# Reading a nanobody's interface with a bacterial toxin

The starting design is a 125-residue nanobody set against a toxin from a Gammaproteobacteria bacterium.

Target sequence: MKGDGGGDQGDGKGESRSVKWRITVPARRDLAGIWPYTQLRWNAGQADRYLDLLTARIVWLAGNKNLWIVRDDIRDGLFCYGEGRHRIFFTETSGVLTVVRVLHERMDIKRYVK

Starting design: QVQLVESGGGSVQAGGSLRLSCAASGQTLGLRVMGWFRQAPGKEREGVAALSTKSGGTYYADSVKGRFTVSLDNAKNTVYLQMNSLKPEDTALYYCAATLVPVVVNLRPENIFYWGQGTQVTVSA

Predicted structure:
């Protein structure tokens, strides 16, 4: 039980909850590209597991704000965290973690985040 | 890239039934959740029913539980919505939705990767 689009267990009583999360259109496109790349390189099962891993990391980050890595050197308010061969780039506003990009570790970050 | 095409919408009297279909094509192997949203005039788009393509786990909005059933034909990459005991308040444009993220519970439009064009359902009193 996890992995919904806001971390919301929606009975209206949850006050001490993790930060809600969402995924921007560019980040959705990043994720949509990772699956077929992984499938071609390995197989569909590994592609499923890798997308599960990336998704679980996003959810985990929403509950673990003290572990966010600051990347103000790229953009004010930007954070990142590495998972597998990718880096998850995100911001936070008003209790919502927003994934802005999911980029391969070898990509030129300044070109694709700014 | 995934394309979603809905069919089966139409007009029906209250108490009637309709079955919506949504055929997915393109890069469908990675889809983890498929389902249905609806939008009535002047309202926000809301999640109706969804299903995990791997586990078979389902989600239903409280307003449709017991009346609507979501199902999936994996061989045809087609998700269905069987709508029984229809009410005038079910009148809306119904959208097929799909995502690579395994987020079935508390379905949110912000995490949907692919949308269909919508099919109209109209329920007369």
């Amino acid at each position: 039980m996890k992995g919904d689009g806001g971390g919301d267990q929606g009975d209206g009583k949850g006050e001490s909850r993790s930060v809600k999360w969402r995924i921007t259109v560019p980040a959705r496109r990043d994720l949509a590209g990772i699956w077929p790349y992984t499938q071609l390189r390995w197989n569909a099962g590994q592609a499923d597991r890798y997308l599960d891993l990336l998704t679980a990391r996003i959810v985990w980050l929403a509950g673990n704000k003290n572990l966010w890595i600051v990347r103000d050197d790229i953009r004010d308010g930007l954070f990142c965290y590495g998972e597998g061969r990718h880096r998850i780039f995100f911001t936070e506003t008003s209790g919502v973690l927003t994934v802005v990009r999911v980029l391969h570790e070898r990509m030129d970050i300044k070109r694709y985040v700014k | 890239q995934v394309q979603l095409v809905e069919s089966g919408g139409g007009s029906v009297q209250a108490g009637g039934s309709l079955r919506l279909s949504c055929a997915a094509s393109g890069q469908t192997l990675g889809l983890r959740v498929m389902g249905w949203f609806r939008q009535a005039p002047g309202k926000e788009r809301e999640g109706v029913a969804a299903l995990s393509t791997k586990s078979g786990g389902t989600y239903y909005a409280d307003s449709v539980k017991g009346r609507f059933t979501v199902s999936l034909d994996n061989a045809k990459n087609t998700v269905y919505l069987q709508m029984n005991s229809l009410k005038p308040e079910d009148t809306a444009l119904y959208y097929c939705a799909a995502t690579l993220v395994p987020v079935v519970v508390n379905l949110r439009p912000e995490n949907i990767f692919y949308w269909g064009q919508g099919t109209q359902v109209t329920v007369s009193a």

Residues are numbered sequentially along each chain, without an antibody numbering scheme. All structures and binding effects here are computed, not measured, and may be mistaken.

The nanobody's CDR1 loop lies along a target helix, with Gln27 on Pro36 and Leu29 on Trp35. Its Arg32 and CDR2's Lys54 form salt bridges to the target's Asp52 and Asp48, respectively. From CDR3, Leu100 meets the target's Ala32, Pro102 meets Thr55, Val103 and Asn111 meet Trp21, and Phe113 covers Arg28 and Leu31.

Each candidate carries mutations in the binder and is compared with the reference, the best design so far.

## 1. Leu29Gln + Gly30Asp

In CDR1, Leu29 rests on the target's Trp35, while Gly30 only grazes it. What happens when both become polar?

Result: Predicted binding is about the same, and the reference stays. Both new side chains lie against Trp35. The pose shifts, giving the binder's Arg32 a salt bridge to the target's Asp48 but costing its Glu110 a backbone hydrogen bond to Arg28. Gains and losses may cancel.

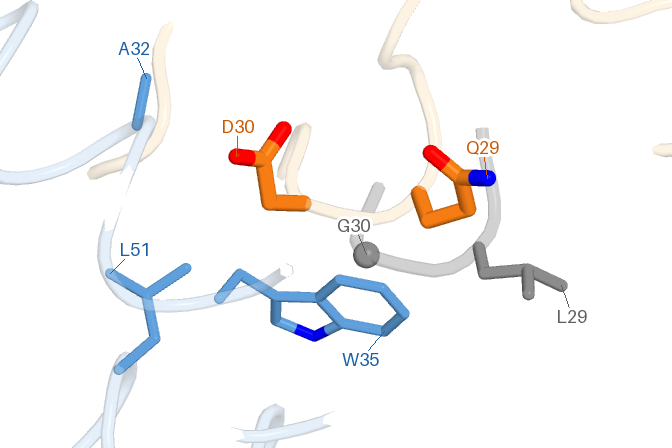
Leu29Gln + Gly30Asp near the target's Ala32, Trp35 and Leu51, with old side chains gray, new ones orange and target residues blue. These views use one predicted model apiece and draw its polar contacts as dashes; the text follows the consensus of the predictions, so the two can differ.

## 2. Tyr114Val

Tyr114 in CDR3 just brushes the target's Ala32. How does a smaller, branched side chain fare?

Result: A predicted loss, with no reliable placement of the binder. So light a contact does not explain this, though the ring may support the loop's shape.

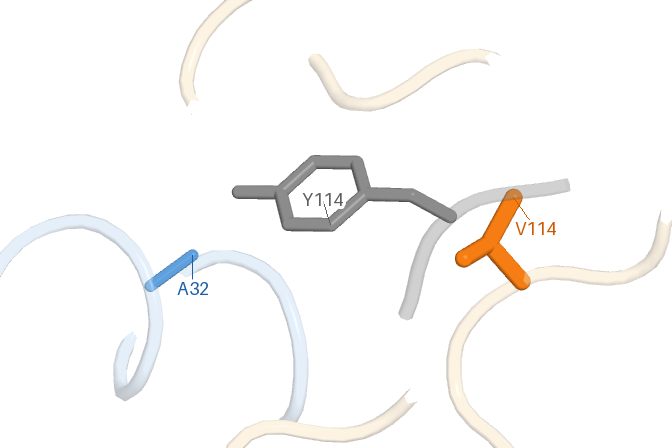
Tyr114Val beside the target's Ala32.

## 3. Arg32His + Val103Ile

The binder's Arg32 pairs with the target's Asp52, and Val103 sits on Trp21. What follows from a histidine and a slightly larger hydrophobic residue?

Result: The candidate is less likely to bind, by the model, and its pose is uncertain. Histidine, shorter and mostly neutral, probably cannot keep the salt bridge, although Ile103 may contribute too.

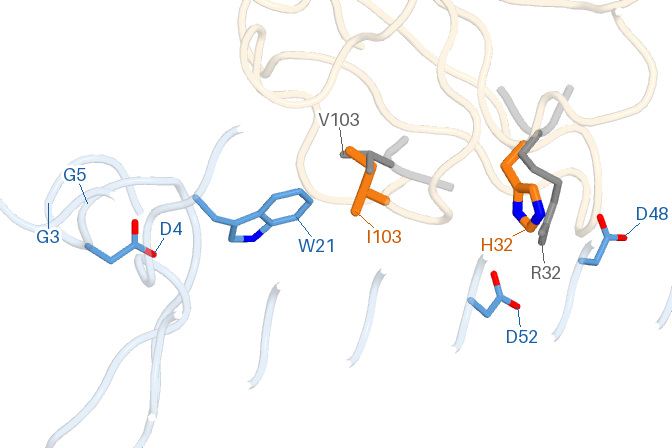
Arg32His + Val103Ile with the target's Trp21, Asp48 and Asp52.

## 4. Val101Asn

CDR3's Val101 lightly touches the target's Trp21, Ile23 and Thr55. How does an amide of similar size suit this spot?

Result: The model predicts a loss and cannot settle on a pose. This patch is largely nonpolar, so asparagine may give up water without finding hydrogen-bond partners.

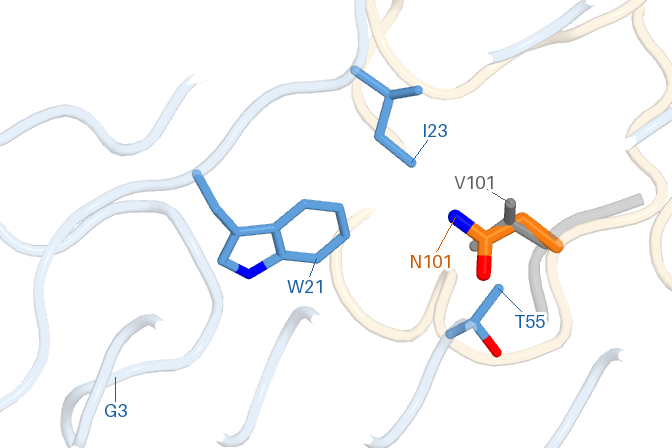
Val101Asn among the target's Trp21, Ile23 and Thr55.

## 5. Pro102Ser

CDR3's Pro102 lies against the target's Thr55. What comes of trading its rigid ring for a small hydroxyl side chain?

Result: A predicted gain makes this the reference. Ser102 hydrogen-bonds to the target's Asp52, and the pose shifts so that the binder's Leu100 reaches Leu31 and Leu51 and its Val103 reaches Ala56. Both the new bond and a freer backbone could help.

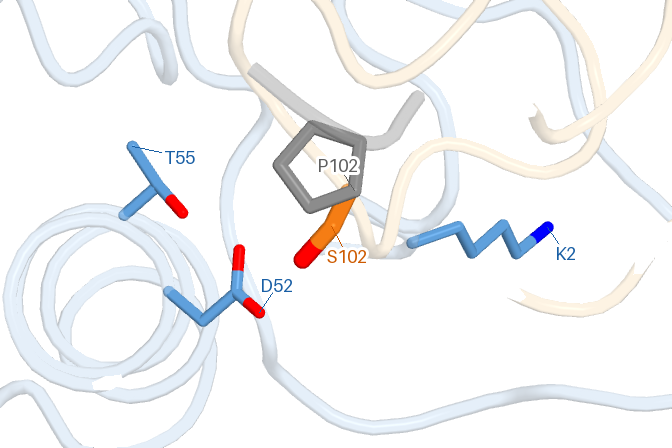
Pro102Ser near the target's Asp52 and Thr55.

## 6. Leu100Asn

The binder's Leu100 now nestles among the target's Leu31, Ala32 and Leu51. Can a polar side chain take its place?

Result: The predicted loss is large, and no dependable pose emerges. Asparagine is shorter and polar, so it probably fills this hydrophobic patch poorly.

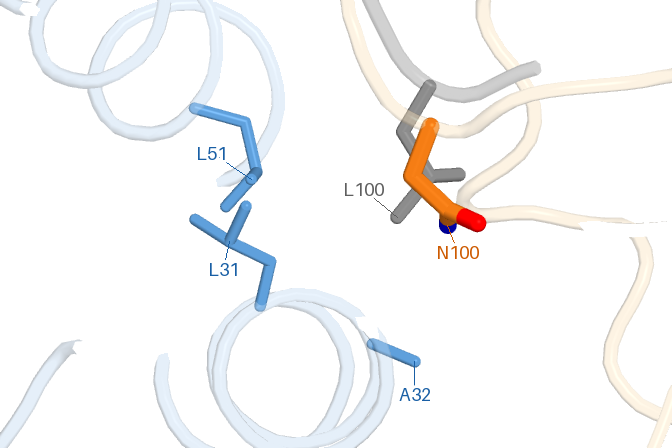
Leu100Asn with the target's Leu31, Ala32 and Leu51.

## 7. Leu29Gly

The binder's Leu29 still leans on the target's Trp35. What does removing its side chain do?

Result: Binding becomes more likely, by the model, and Gly29 joins the reference. It only skims Trp35 and Asp48, while the binder's Val103 and Val104 lose contact with the target's Ala56 and Trp21, respectively. The contacts do not explain the gain; glycine may let CDR1 bend more comfortably.

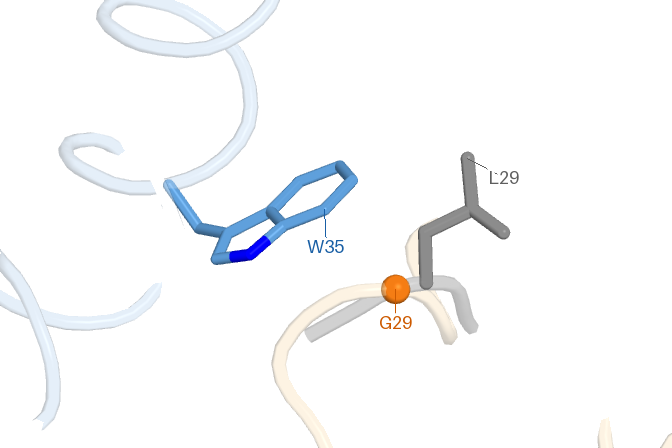
Leu29Gly beside the target's Trp35.

## 8. Gly29Asn + Arg108Thr

Gly29 skims the target's Trp35 and Asp48, and CDR3's Arg108 brushes Trp21. How do two modest polar side chains compare?

Result: They bring a predicted loss. Asn29 rests on Trp35, Thr108 finds no lasting partner, and the binder's Arg32 loses its hydrogen bond to the backbone of the target's Asp48. That bond may matter, but neither mutation can be singled out.

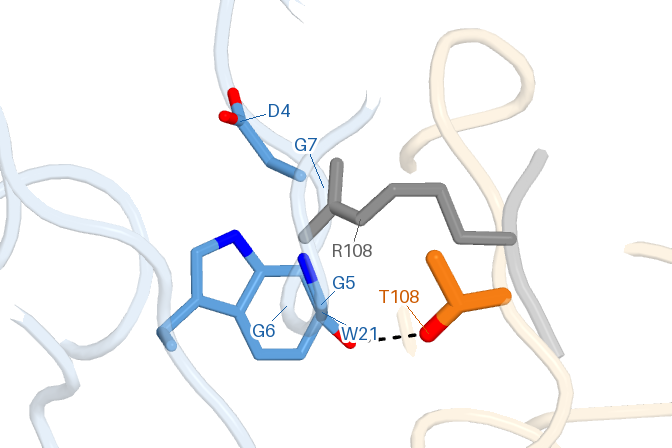
Arg108Thr near the target's Asp4, Gly5 and Trp21.

## 9. Arg32Tyr

The binder's Arg32 forms salt bridges with the target's Asp48 and Asp52 and hydrogen-bonds to the Asp48 backbone. What does an aromatic ring offer here?

Result: The candidate is far less likely to bind, by the model, and has no trustworthy pose. Tyrosine offers no positive charge to the aspartates, a likely cause that also fits the earlier histidine candidate.

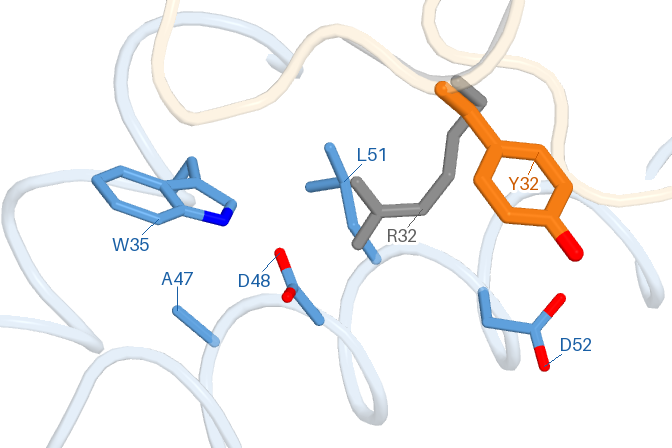
Arg32Tyr with the target's Trp35, Asp48 and Asp52.

## 10. Gly29Ser + Ser55Gly + Val103Arg + Pro109Ala

Gly29 lightly meets the target's Trp35, and Val103 lies on Trp21. CDR2's Ser55 and CDR3's Pro109 have no stable target contact. How does this combination fare?

Result: A large predicted loss. Ser29 touches Trp35, while Arg103 leaves Trp21 for the target's Met1, Lys2 and Ala56. The pose shifts, and the binder's Arg32 sits less snugly against both aspartates. A long, charged residue at 103 may be disruptive, but it is not tested alone.

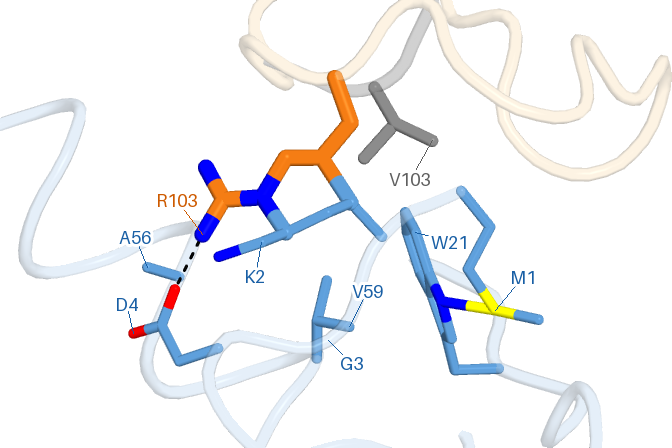
Val103Arg near the target's Met1, Lys2, Trp21 and Ala56.

## 11. Gly29Asp + Tyr114His

Gly29 sits close to the target's Trp35 and Asp48, and Tyr114 grazes the target's Ala32. What do an acid and a smaller ring change?

Result: Predicted binding falls sharply, and the pose is unresolved. Asp29 could be repelled by Asp48, and replacing Tyr114 has already proved costly once, so either may be responsible.

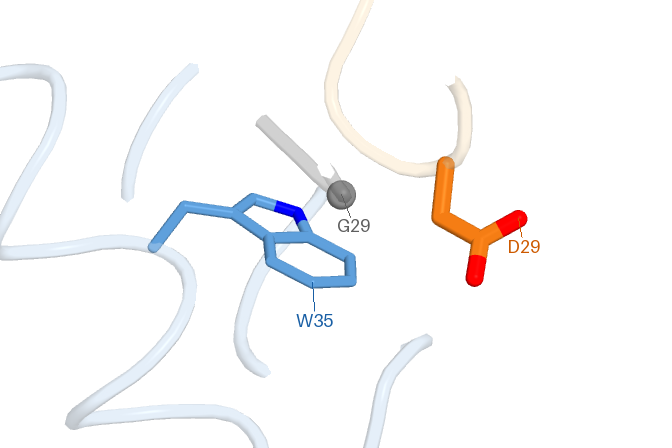
Gly29Asp beside the target's Trp35.

## 12. Gly29Gln + Val101Tyr + Ile112Phe + Phe113Ile

Gly29 skims the target's Trp35, Val101 rests on Trp21 and Thr55, Ile112 brushes Arg28, and Phe113 covers Ile23, Arg28 and Leu31. What happens when bulk is redistributed among them?

Result: The model predicts a large loss and cannot place the binder with confidence. Tyr101 may crowd its site, and Ile113 may cover less than the ring did, but the effects cannot be separated.

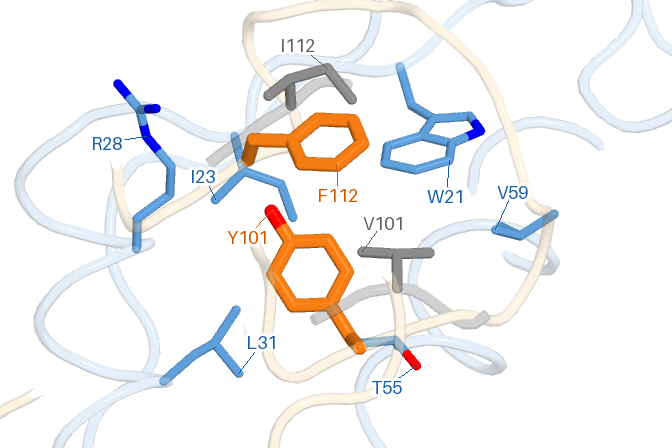
Val101Tyr + Ile112Phe with the target's Trp21, Ile23, Arg28 and Thr55.

## 13. Ser55Gly + Leu107Pro

Neither Ser55 in CDR2 nor Leu107 in CDR3 holds a steady contact with the target. Do mutations there matter?

Result: This candidate is more likely to bind, by the model, and becomes the reference. Neither new residue engages the target, so contacts offer no explanation. Glycine permits unusual turns and proline restricts the backbone, so either might favor a suitable loop shape.

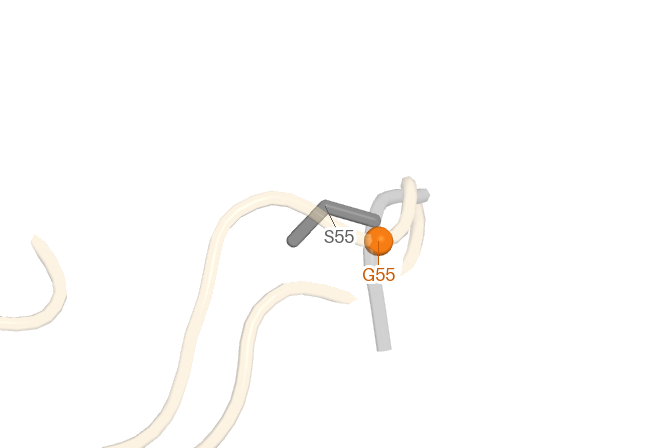
Ser55Gly, with no target residue close enough to be drawn.

## 14. Leu100Val + Ser102Asp + Val103Phe + Asn111Ser

In this reference, Leu100 contacts the target's Leu31 and Ala32, Ser102 lightly touches Asp52 and Thr55, Val103 meets Gln9, and Asn111 lies on Trp21. How does this reworking of CDR3 fare?

Result: A large predicted loss comes with a shifted pose. Phe103 reaches the target's Trp21 and Val59, and Ser111 stays on Trp21, but Val100 merely grazes its neighbors and Asp102 no longer touches Asp52. Looser packing and repulsion between the acids are both plausible causes.

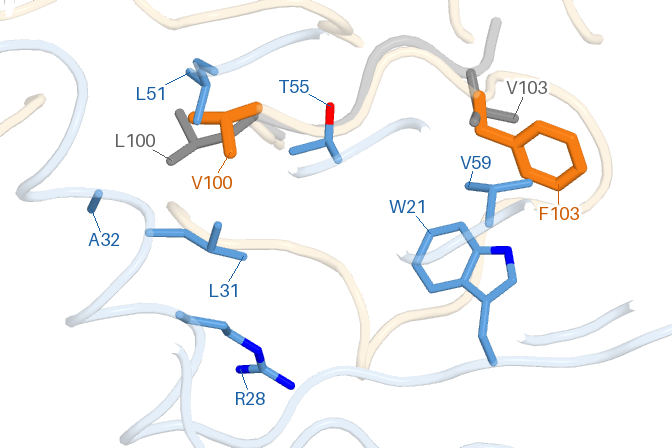
Leu100Val + Val103Phe near the target's Trp21, Leu31, Leu51 and Val59.

## 15. Leu100Ile

The binder's Leu100 sits against the target's Leu31 and Ala32. What difference does its isomer make?

Result: Binding is far less likely, by the model. Ile100 contacts Leu31 and Leu51 but gives up Ala32, and the binder's Phe113 loses the target's Leu31. Isoleucine, like valine, branches next to the backbone, which suggests that this site needs leucine's shape as well as its hydrophobicity.

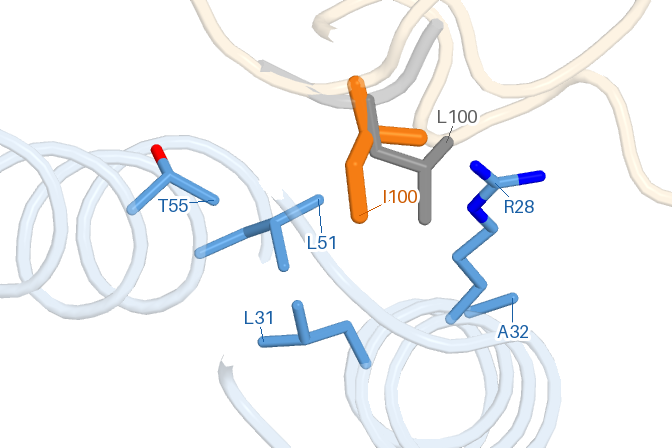
Leu100Ile among the target's Leu31, Ala32 and Leu51.

## 16. Gly57Asn + Val105Asp + Pro109Glu + Ile112Phe

CDR2's Gly57 and CDR3's Pro109 have no lasting target contact. Val105 grazes the target's Gln9, and Ile112 makes a backbone hydrogen bond to Arg28. What do three polar residues and a ring bring?

Result: A predicted gain, and all four mutations enter the reference. Asn57, Asp105 and Glu109 hold no steady contact, and Phe112 only brushes Arg28. The contacts leave the gain unexplained, though polar side chains may suit positions facing water.

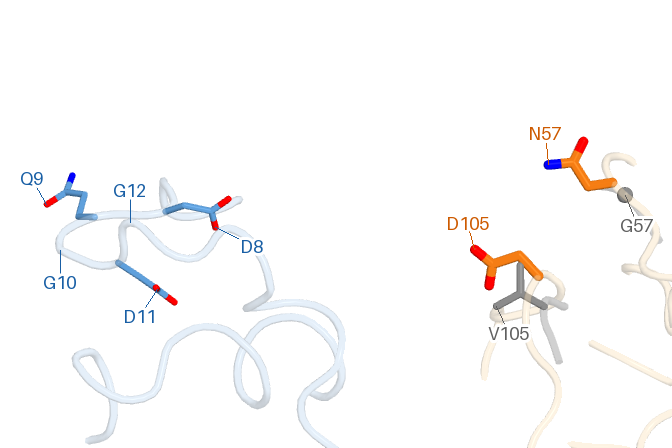
Val105Asp + Gly57Asn, with the target's Asp8, Gln9 and Asp11 among the residues drawn.

## 17. Gly30Met + Val101Ile + Ser102Pro + Asp105Ser

Gly30 skims the target's Trp35 and Leu51, Val101 rests on Trp21 and Thr55, Ser102 brushes Asp52 and Thr55, and Asp105 has no steady partner. What does a more hydrophobic set do?

Result: The predicted loss is large. Met30 lies on the target's Ala32 and Trp35, and Ile101 adds Ile23, while contacts at 102 and 105 hardly change. The pose shifts, however, and the binder's Arg32 loses its hold on Asp48. That may outweigh the added packing, and the returning proline may also hurt.

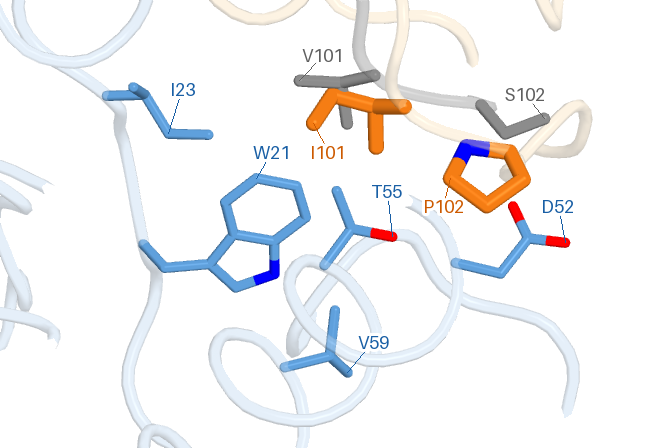
Val101Ile + Ser102Pro with the target's Trp21, Ile23, Asp52 and Thr55.

## 18. Gly29Asn + Leu100Gly + Arg108Ala + Tyr114Phe

Gly29 now makes a backbone hydrogen bond to the target's Trp35. Leu100 contacts the target's Leu31 and Ala32, Arg108 lies against the like-charged Lys20, and Tyr114 grazes Ala32. How do these replacements add up?

Result: The candidate is much less likely to bind, by the model, and its pose is undetermined. Given the other results at position 100, losing leucine probably outweighs any relief of charge repulsion, though the other mutations may contribute.

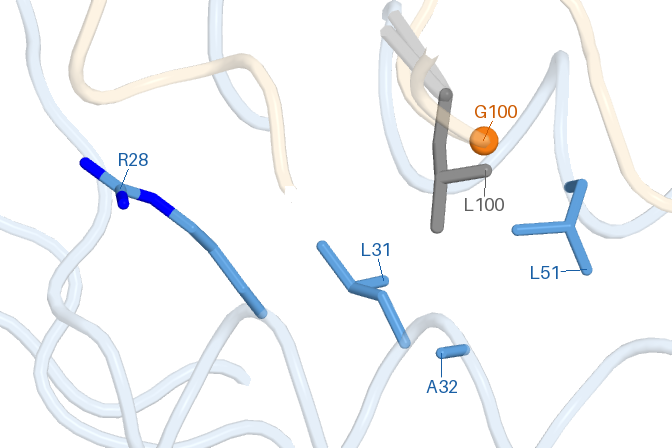
Leu100Gly near the target's Arg28, Leu31, Ala32 and Leu51.

## What the predictions favor

The best design is candidate 16, carrying Leu29Gly + Ser55Gly + Gly57Asn + Pro102Ser + Val105Asp + Leu107Pro + Pro109Glu + Ile112Phe. By the model, it is far more likely to bind than the start, and its interface is placed with confidence.

Final design: QVQLVESGGGSVQAGGSLRLSCAASGQTGGLRVMGWFRQAPGKEREGVAALSTKGGNTYYADSVKGRFTVSLDNAKNTVYLQMNSLKPEDTALYYCAATLVSVVDNPREENFFYWGQGTQVTVSA

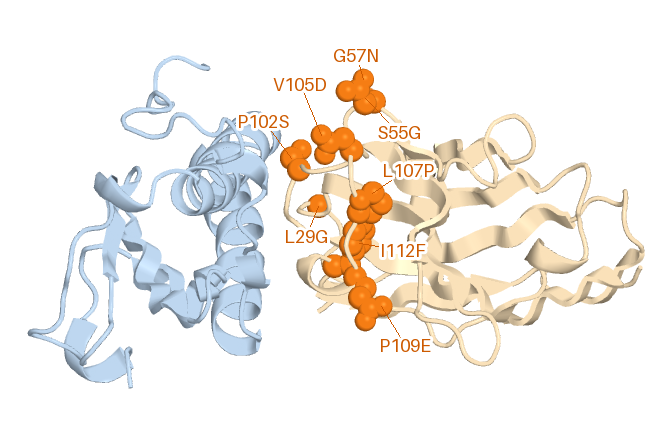
The final complex, with the target pale blue, the binder pale orange and side chains that differ from the start as orange spheres.

The predictions favor positive charge facing the target's Asp48 and Asp52, supplied by the binder's Arg32 with Lys54 alongside. Next to it, they favor a closely fitted hydrophobic surface: Leu100 on the target's Leu31 and Ala32, Val101 on Trp21 and Thr55, and Phe113 across Ile23, Arg28 and Leu31. Leucine at 100 appears especially hard to replace, even with its isomer.

Around this core, the model prefers glycine at binder position 29, beside the target's Trp35, and serine over proline at 102. Gln27 on the target's Pro36 and Asn111 on Trp21 persist from the start, and Tyr114 seems worth keeping despite its light contact. Loop positions that make no steady contact offer room for change, although those gains come only from combined mutations.

The predictions argue against polar residues at 100 or 101, losing the charge at 32, and extra packing that comes at the cost of Arg32's hold on the target's aspartates.